# Designing a minibinder for ribosomal protein bL21

The binder covers a surface of beta strands and adjoining loops, where valines and leucines lie among tyrosines and positively charged arginines. This surface belongs to large ribosomal subunit protein bL21 from Candidatus Bipolaricaulota.

Target sequence: MYAVVEIGGKQYRVEAEAEIVHELLPTVNVGDKVTFDRVLLVRNGAGVEVGRPYLTGVKVVGEVMESGRGPKVIIRRFAPKKGYRRKKGHRQPYMRTRILAIEKG

The starting design, a helical minibinder of 81 residues: RRARRYVEALGVDDPRSRLVLTEILEAALEELEAAGSRRARRAVFERAEENLRSVLETAGGRYPSARRLRRVLRRMFEENQ

The predicted pose of the binder on its target:
Amino acid sequence: MYAVVEIGGKQYRVEAEAEIVHELLPTVNVGDKVTFDRVLLVRNGAGVEVGRPYLTGVKVVGEVMESGRGPKVIIRRFAPKKGYRRKKGHRQPYMRTRILAIEKG
Amino acid sequence: RRARRYVEALGVDDPRSRLVLTEILEAALEELEAAGSRRARRAVFERAEENLRSVLETAGGRYPSARRLRRVLRRMFEENQ
């Protein structure tokens, strides 16, 4: 059984015991349980249940394992003119979350 | 994933819908492998079409016509027999 959830405008395929890496959730800390209720799709066996856009009565429960920053990304101006300000590097904050359960009901 | 080329063929502008569309088509392919009759194959096709349409209508971006959607589905079903 697996689901597709929306987190921060991105979609993730999830199943119990899997881990996903997603954008930082500012209200959640490492070790916290988190509930993802924006469930787009659930598959159990042959058929799929598809939300419009989200399924009701379905949520995905996880536990935050890690929070950090991704690789440094430089926002480029491909051929910048001299005299304009430089861009600094940016690292996207992320969380790694272990999926505990897909709960229906 | 077998479905990815067909998701691309739908011409969907919103990349955020691609995973859900991929999973719908992957499920349809698996159901098609299990279908033992023309009636069962038709039912798989109709469910996949309805699910694709539902997702695309709620996405809010540009989406394929009903005719294009059905054409891509027919192609997928023919190529994966």

All structures and binding outcomes here are computational estimates, with no measurement behind them. Each variant is made from, and compared with, the best design so far, and every change is to the binder.

## The second and third helices

Problem: What does R38A do in the third helix?

Solution: The predicted effect is neutral. Neither arginine nor alanine makes lasting contact with the target, which probably explains the tolerance. The starting design stays.

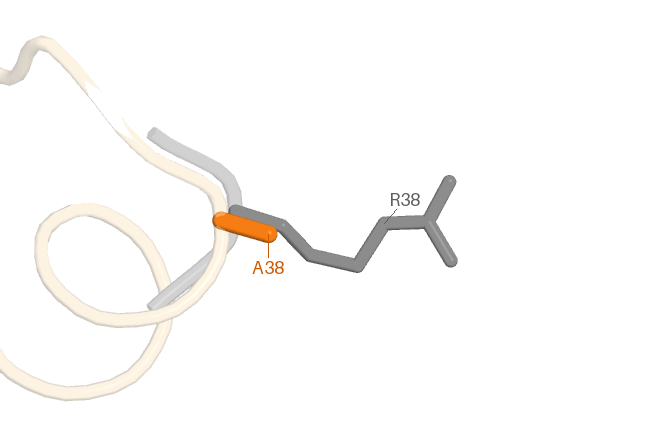
R38A, with no target residue near enough to draw; close-ups show old side chains in gray, new ones in orange and target residues in blue. The close-ups each come from a single predicted structure, whose polar contacts are dashed; the description keeps to bonds found in a majority of the models.

Problem: How do S17T and V20A fare in the second helix?

Solution: The modelled interface deteriorates sharply, leaving no reliable pose. Ser17 only grazes target Gln11, whereas Val20 rests against target Val4, Gln11 and Leu40. Alanine may leave that largely hydrophobic patch underfilled, though neither change is tested alone.

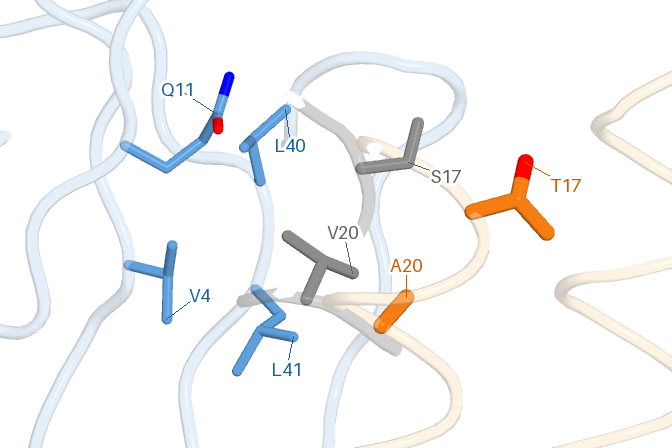
V20A and S17T with target Val4, Gln11, Leu40 and Leu41.

Problem: What follows from R1S at the amino terminus, E23I in the second helix and N51D in the third?

Solution: The predicted effect is strongly negative, and the binder cannot be placed with confidence. Beforehand, Arg1 lies near the similarly charged target Arg13, Glu23 hydrogen-bonds to target Tyr2 and touches Leu41, and Asn51 meets target Val50. This variant alone cannot apportion the damage.

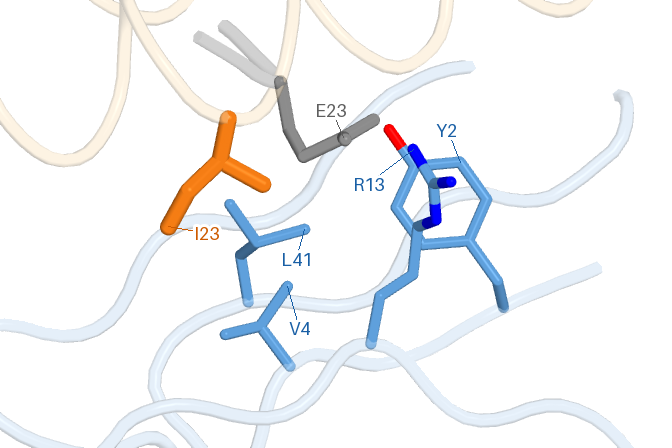
E23I with target Tyr2, Val4, Arg13 and Leu41.

Problem: What happens with S54T in the third helix?

Solution: The modelled interface improves. Ser54 touches and hydrogen-bonds to target Arg52, while threonine gives up the bond and lies against both Val50 and Arg52 of the target. Its extra methyl group plausibly adds useful nonpolar contact. S54T is carried forward.

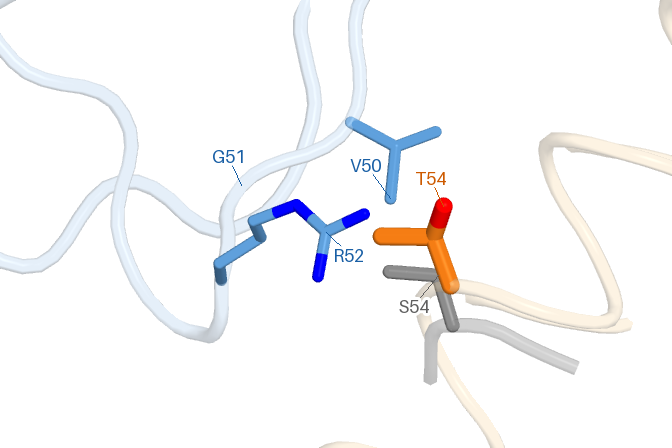
S54T with target Val50, Gly51 and Arg52.

Problem: What comes of pairing E31I in the second helix with V55L in the third?

Solution: The predicted effect is negative. Isoleucine touches target Ala46 as Glu31 does, but Leu55 only skims target Val50, where valine sits closely. Binder Arg16 gains a hydrogen bond to target Tyr54, and binder Glu57 a salt bridge to target Arg52. Meanwhile, Leu19 parts from target Tyr12 and Glu23 from target Leu41, so lost packing may outweigh the polar gains.

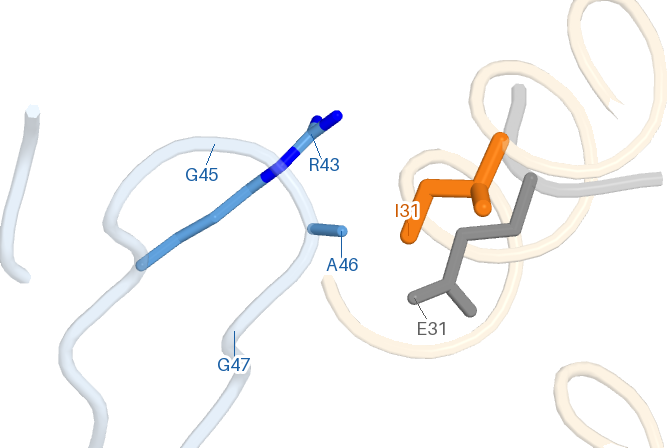
E31I with target Arg43, Gly45, Ala46 and Gly47.

Problem: What does E23I do by itself?

Solution: The modelled interface holds steady. In the best design so far, Glu23 hydrogen-bonds to target Tyr2 and forms a salt bridge with target Arg13. Isoleucine loses both but still leans on target Tyr2 and Leu41, suggesting that packing can suffice here. Glu23 stays.

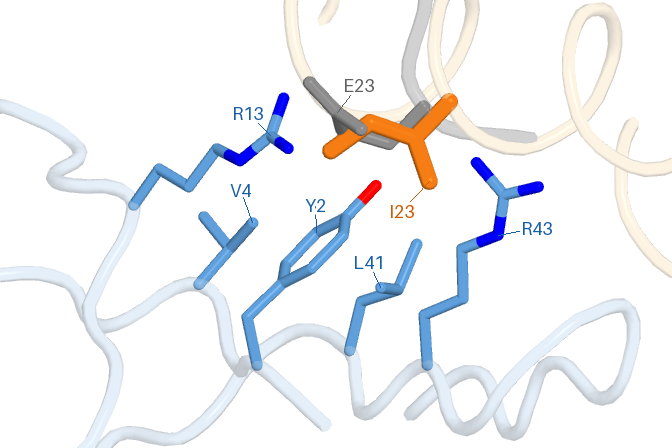
E23I with target Tyr2, Val4, Arg13, Leu41 and Arg43.

## Facing the target's valines and leucines

Problem: How does the design respond to E31S with N51D?

Solution: Its modelled interface deteriorates. The short serine scarcely reaches target Ala46, while aspartate keeps asparagine's contact with target Val50, placing a charge beside a hydrophobic side chain. Either could be costly, despite a new hydrogen bond from binder Arg47 to the backbone of target Val48.

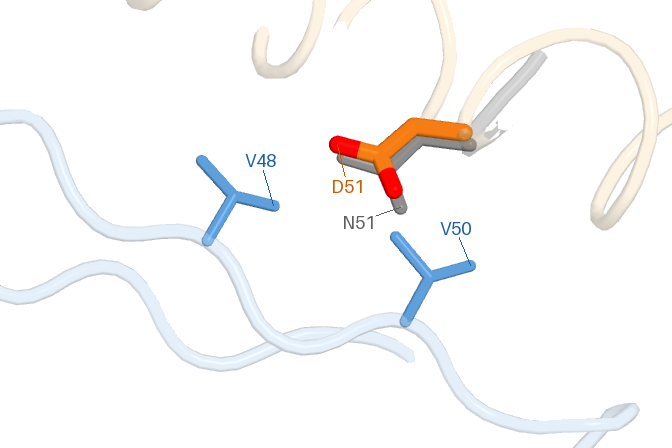
N51D with target Val48 and Val50.

Problem: What about V20Y in the second helix and T58W in the third?

Solution: Together they have a strongly negative predicted effect, and no dependable pose emerges. Val20 nestles among target Val4, Leu40 and Leu41, and Thr58 lies against target Arg52. Large aromatic rings may crowd either site.

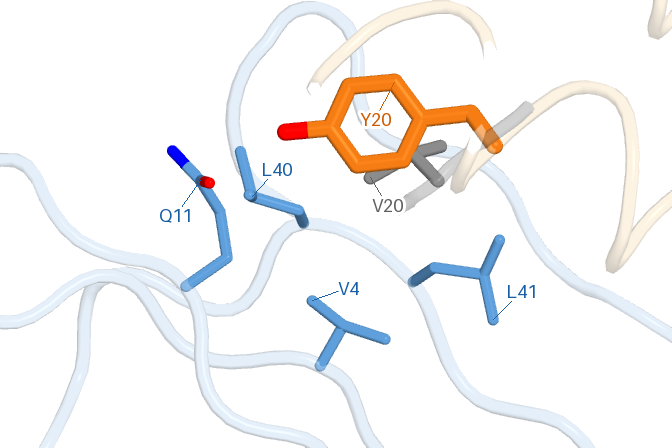
V20Y with target Val4, Gln11, Leu40 and Leu41.

Problem: What does N51D do alone?

Solution: The predicted effect is negative. Residue 51 leaves target Val50 for Val48 and a salt bridge with target Arg43, and the pose shifts. New contacts appear, including Ile24 with target Leu41, but Leu19 loses target Val4 and Tyr12, and Glu23 its hydrogen bond to target Tyr2. Neutral asparagine appears to suit this site better, even when aspartate finds a charged partner.

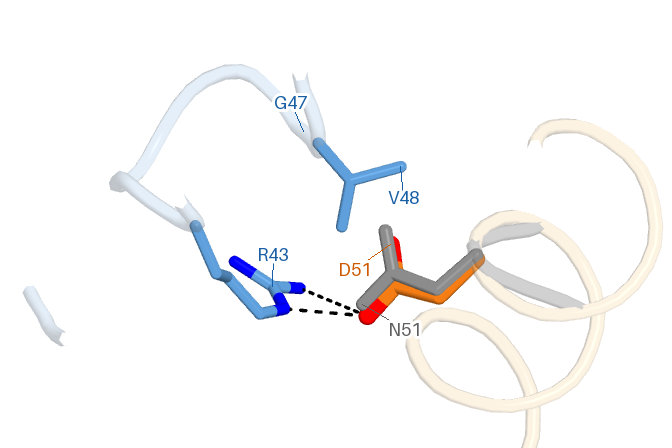
N51D with target Arg43, Gly47 and Val48, the old binder overlaid on the new pose.

Problem: How does E23Y fare in the second helix?

Solution: The modelled interface is essentially unchanged. Tyrosine spreads over target Tyr2, Val4, Arg13 and Leu41, perhaps making up in contact area for glutamate's hydrogen bond and salt bridge. The change is not kept.

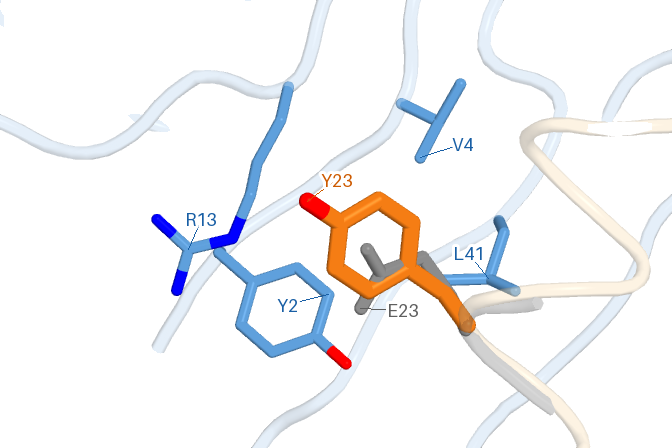
E23Y with target Tyr2, Val4, Arg13 and Leu41.

Problem: What results from L19Q and V20T in the second helix, with T58V in the third?

Solution: The modelled interface deteriorates greatly, and the binder's placement becomes uncertain. Leu19 covers target Val4, Gln11 and Tyr12, beside Val20 on target Val4, Leu40 and Leu41. Making both polar probably weakens hydrophobic packing, although replacing Thr58 next to target Arg52 may contribute.

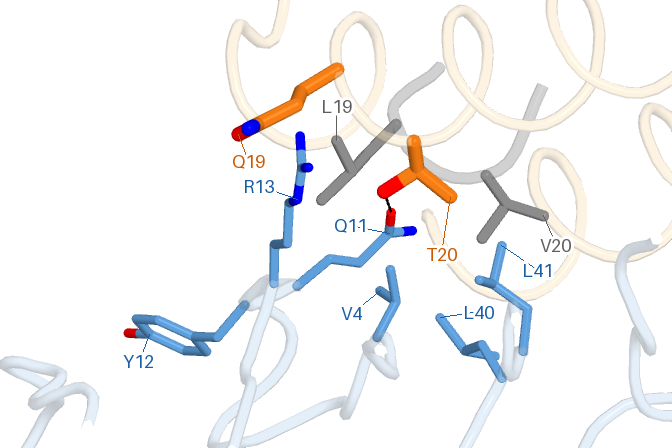
V20T and L19Q with target Val4, Gln11, Tyr12, Arg13, Leu40 and Leu41.

Problem: What is the effect of I24Y, also in the second helix?

Solution: It is predicted to be strongly negative. Ile24 sits against target Val50, and tyrosine in its place yields no trustworthy pose. The long, rigid ring and its hydroxyl are probably a poor fit for this space.

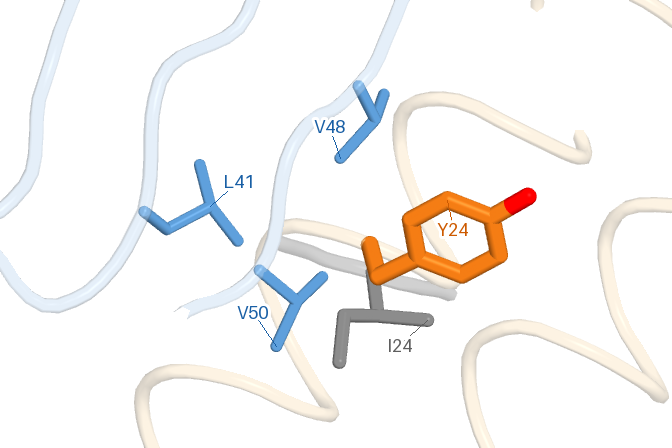
I24Y with target Leu41, Val48 and Val50.

Problem: What do R4A, V20L and R38A, spread over three helices, do together?

Solution: The predicted effect is positive. Binder positions 4 and 38 make no stable target contact before or after. Leu20 keeps valine's target partners, Val4, Leu40 and Leu41, and may fill the space better, although Leu19 loses target Tyr12. With R38A neutral alone, V20L is a plausible cause, but it is not separated from R4A. All three are carried forward.

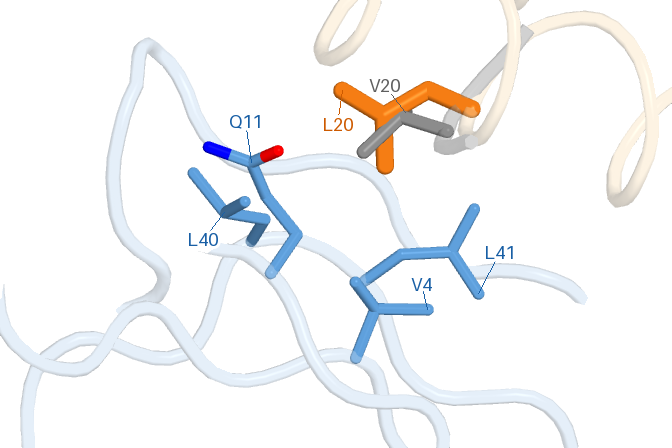
V20L with target Val4, Gln11, Leu40 and Leu41.

## Toward the ends of the second helix

Problem: How do the neighboring changes E30W and E31Y fare?

Solution: The modelled interface deteriorates. Tryptophan trades Glu30's salt bridge with target Arg43 for contact with target Ala46, which residue 31 touches before and after. Binder Glu23 also loses its salt bridge to target Arg13. Rings against a small alanine seem poor compensation for these charge pairs.

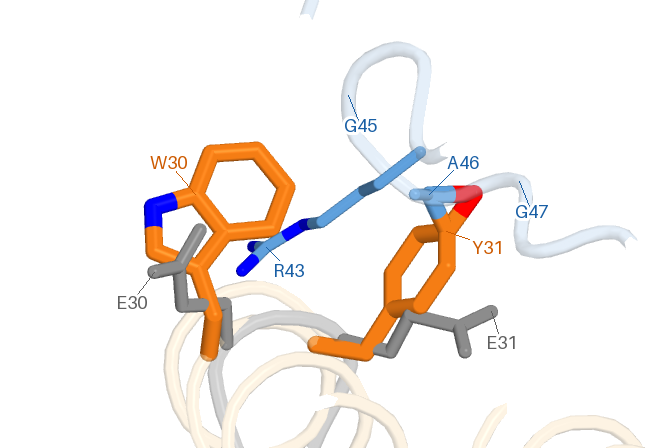
E30W and E31Y with target Arg43, Gly45, Ala46 and Gly47.

Problem: What happens when L19F accompanies E30D?

Solution: The modelled interface improves. Leu19 by now rests only on target Gln11, whereas phenylalanine spans target Val4, Gln11, Tyr12 and Arg13. The shorter Asp30 preserves the salt bridge with target Arg43 and also packs against it, and binder Arg16 gains a hydrogen bond to target Tyr54. Either change may help, and both are carried forward.

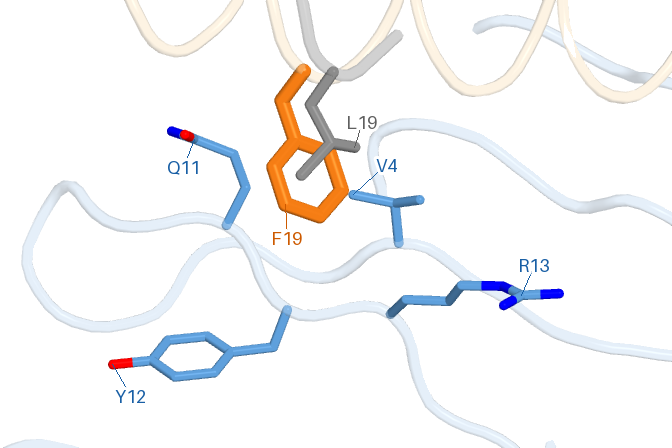
L19F with target Val4, Gln11, Tyr12 and Arg13.

Problem: What does P15L do near the start of this helix?

Solution: Its predicted effect is negligible. Proline and leucine both merely brush target Gln11, so the larger side chain seems to have little to engage. Pro15 remains.

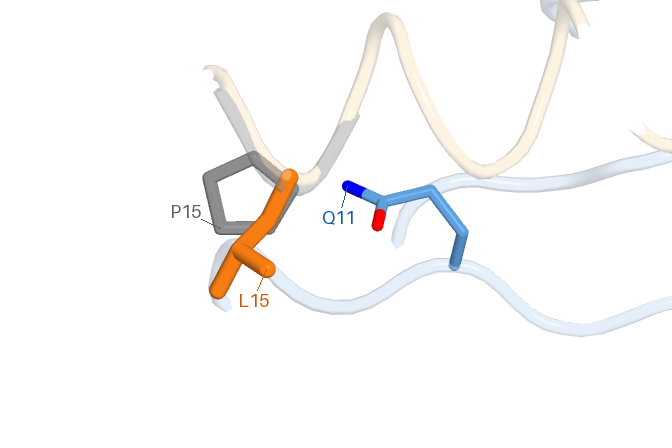
P15L with target Gln11.

## The third helix and the target loop around Arg52

Problem: What comes of combining N51D and E57R?

Solution: The predicted effect is severely negative. Asp51 again leaves target Val50 for Val48 and a salt bridge with target Arg43. Glu57 lightly touches target Arg52, but arginine there makes no lasting contact, possibly through repulsion. The pose shifts, and binder Arg16 abandons target Glu6, Gln11 and Leu40 for the backbone of target Gly51 and Pro53. The loss exceeds that from N51D alone, though the parent design also differs.

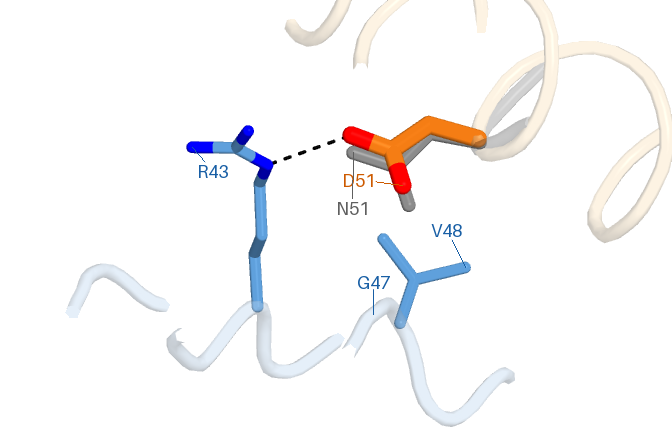
N51D with target Arg43, Gly47 and Val48, the old binder superimposed on the new pose.

Problem: How does the design respond to T58Y?

Solution: The modelled interface stays about level. Tyrosine keeps threonine's contacts with target Arg52 and Pro53 and hydrogen-bonds to that arginine's backbone, while binder Glu57 gains a salt bridge to its side chain. Binder Arg16, however, loses its bonds to target Glu6 and Tyr54, which may cancel the gains. Thr58 stays.

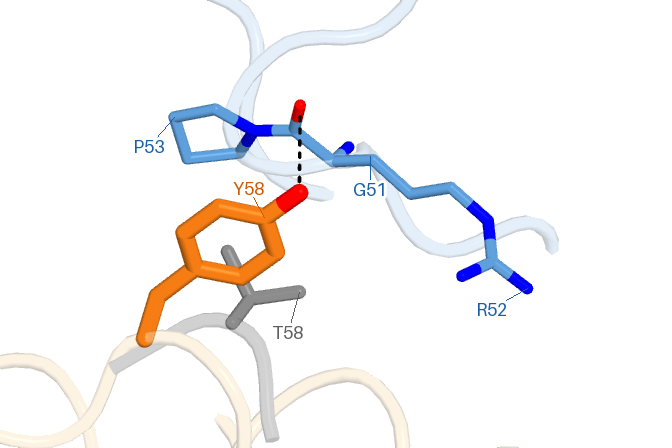
T58Y with target Gly51, Arg52 and Pro53.

## The whole interface

The best design overall carries R4A, L19F, V20L, E30D, R38A and S54T. Its interface is confidently modelled and predicted to be far better than the starting one.

Final sequence: RRAARYVEALGVDDPRSRFLLTEILEAALDELEAAGSARARRAVFERAEENLRTVLETAGGRYPSARRLRRVLRRMFEENQ

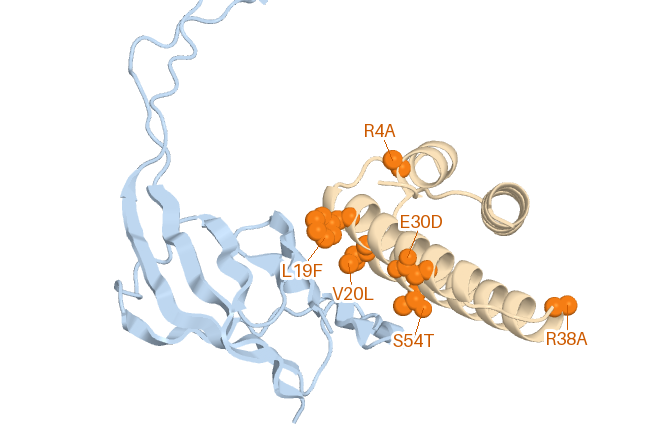
The final complex, with the target in pale blue, the binder in pale orange and side chains that differ from the start as orange spheres.

The predictions favor a hydrophobic center on the binder's second helix: phenylalanine at 19 across target Val4 and Gln11 to Arg13, leucine at 20 against target Val4, Leu40 and Leu41, and isoleucine at 24 on target Val50. From the third helix, they favor neutral Asn51 and Thr54 beside that same valine.

Around this center, the favored design pairs charges, with binder Arg16 meeting target Glu6 and an acid at 30 meeting target Arg43. Binder position 23 accepts glutamate, isoleucine or tyrosine against target Tyr2, and position 58 accepts threonine or tyrosine.

The predictions argue against tyrosine at 24 and aspartate at 51. On the less direct evidence of combined changes, they also discourage polar replacements at 19 and 20, alanine or tyrosine at 20, and aromatic rings in place of the acids at 30 and 31.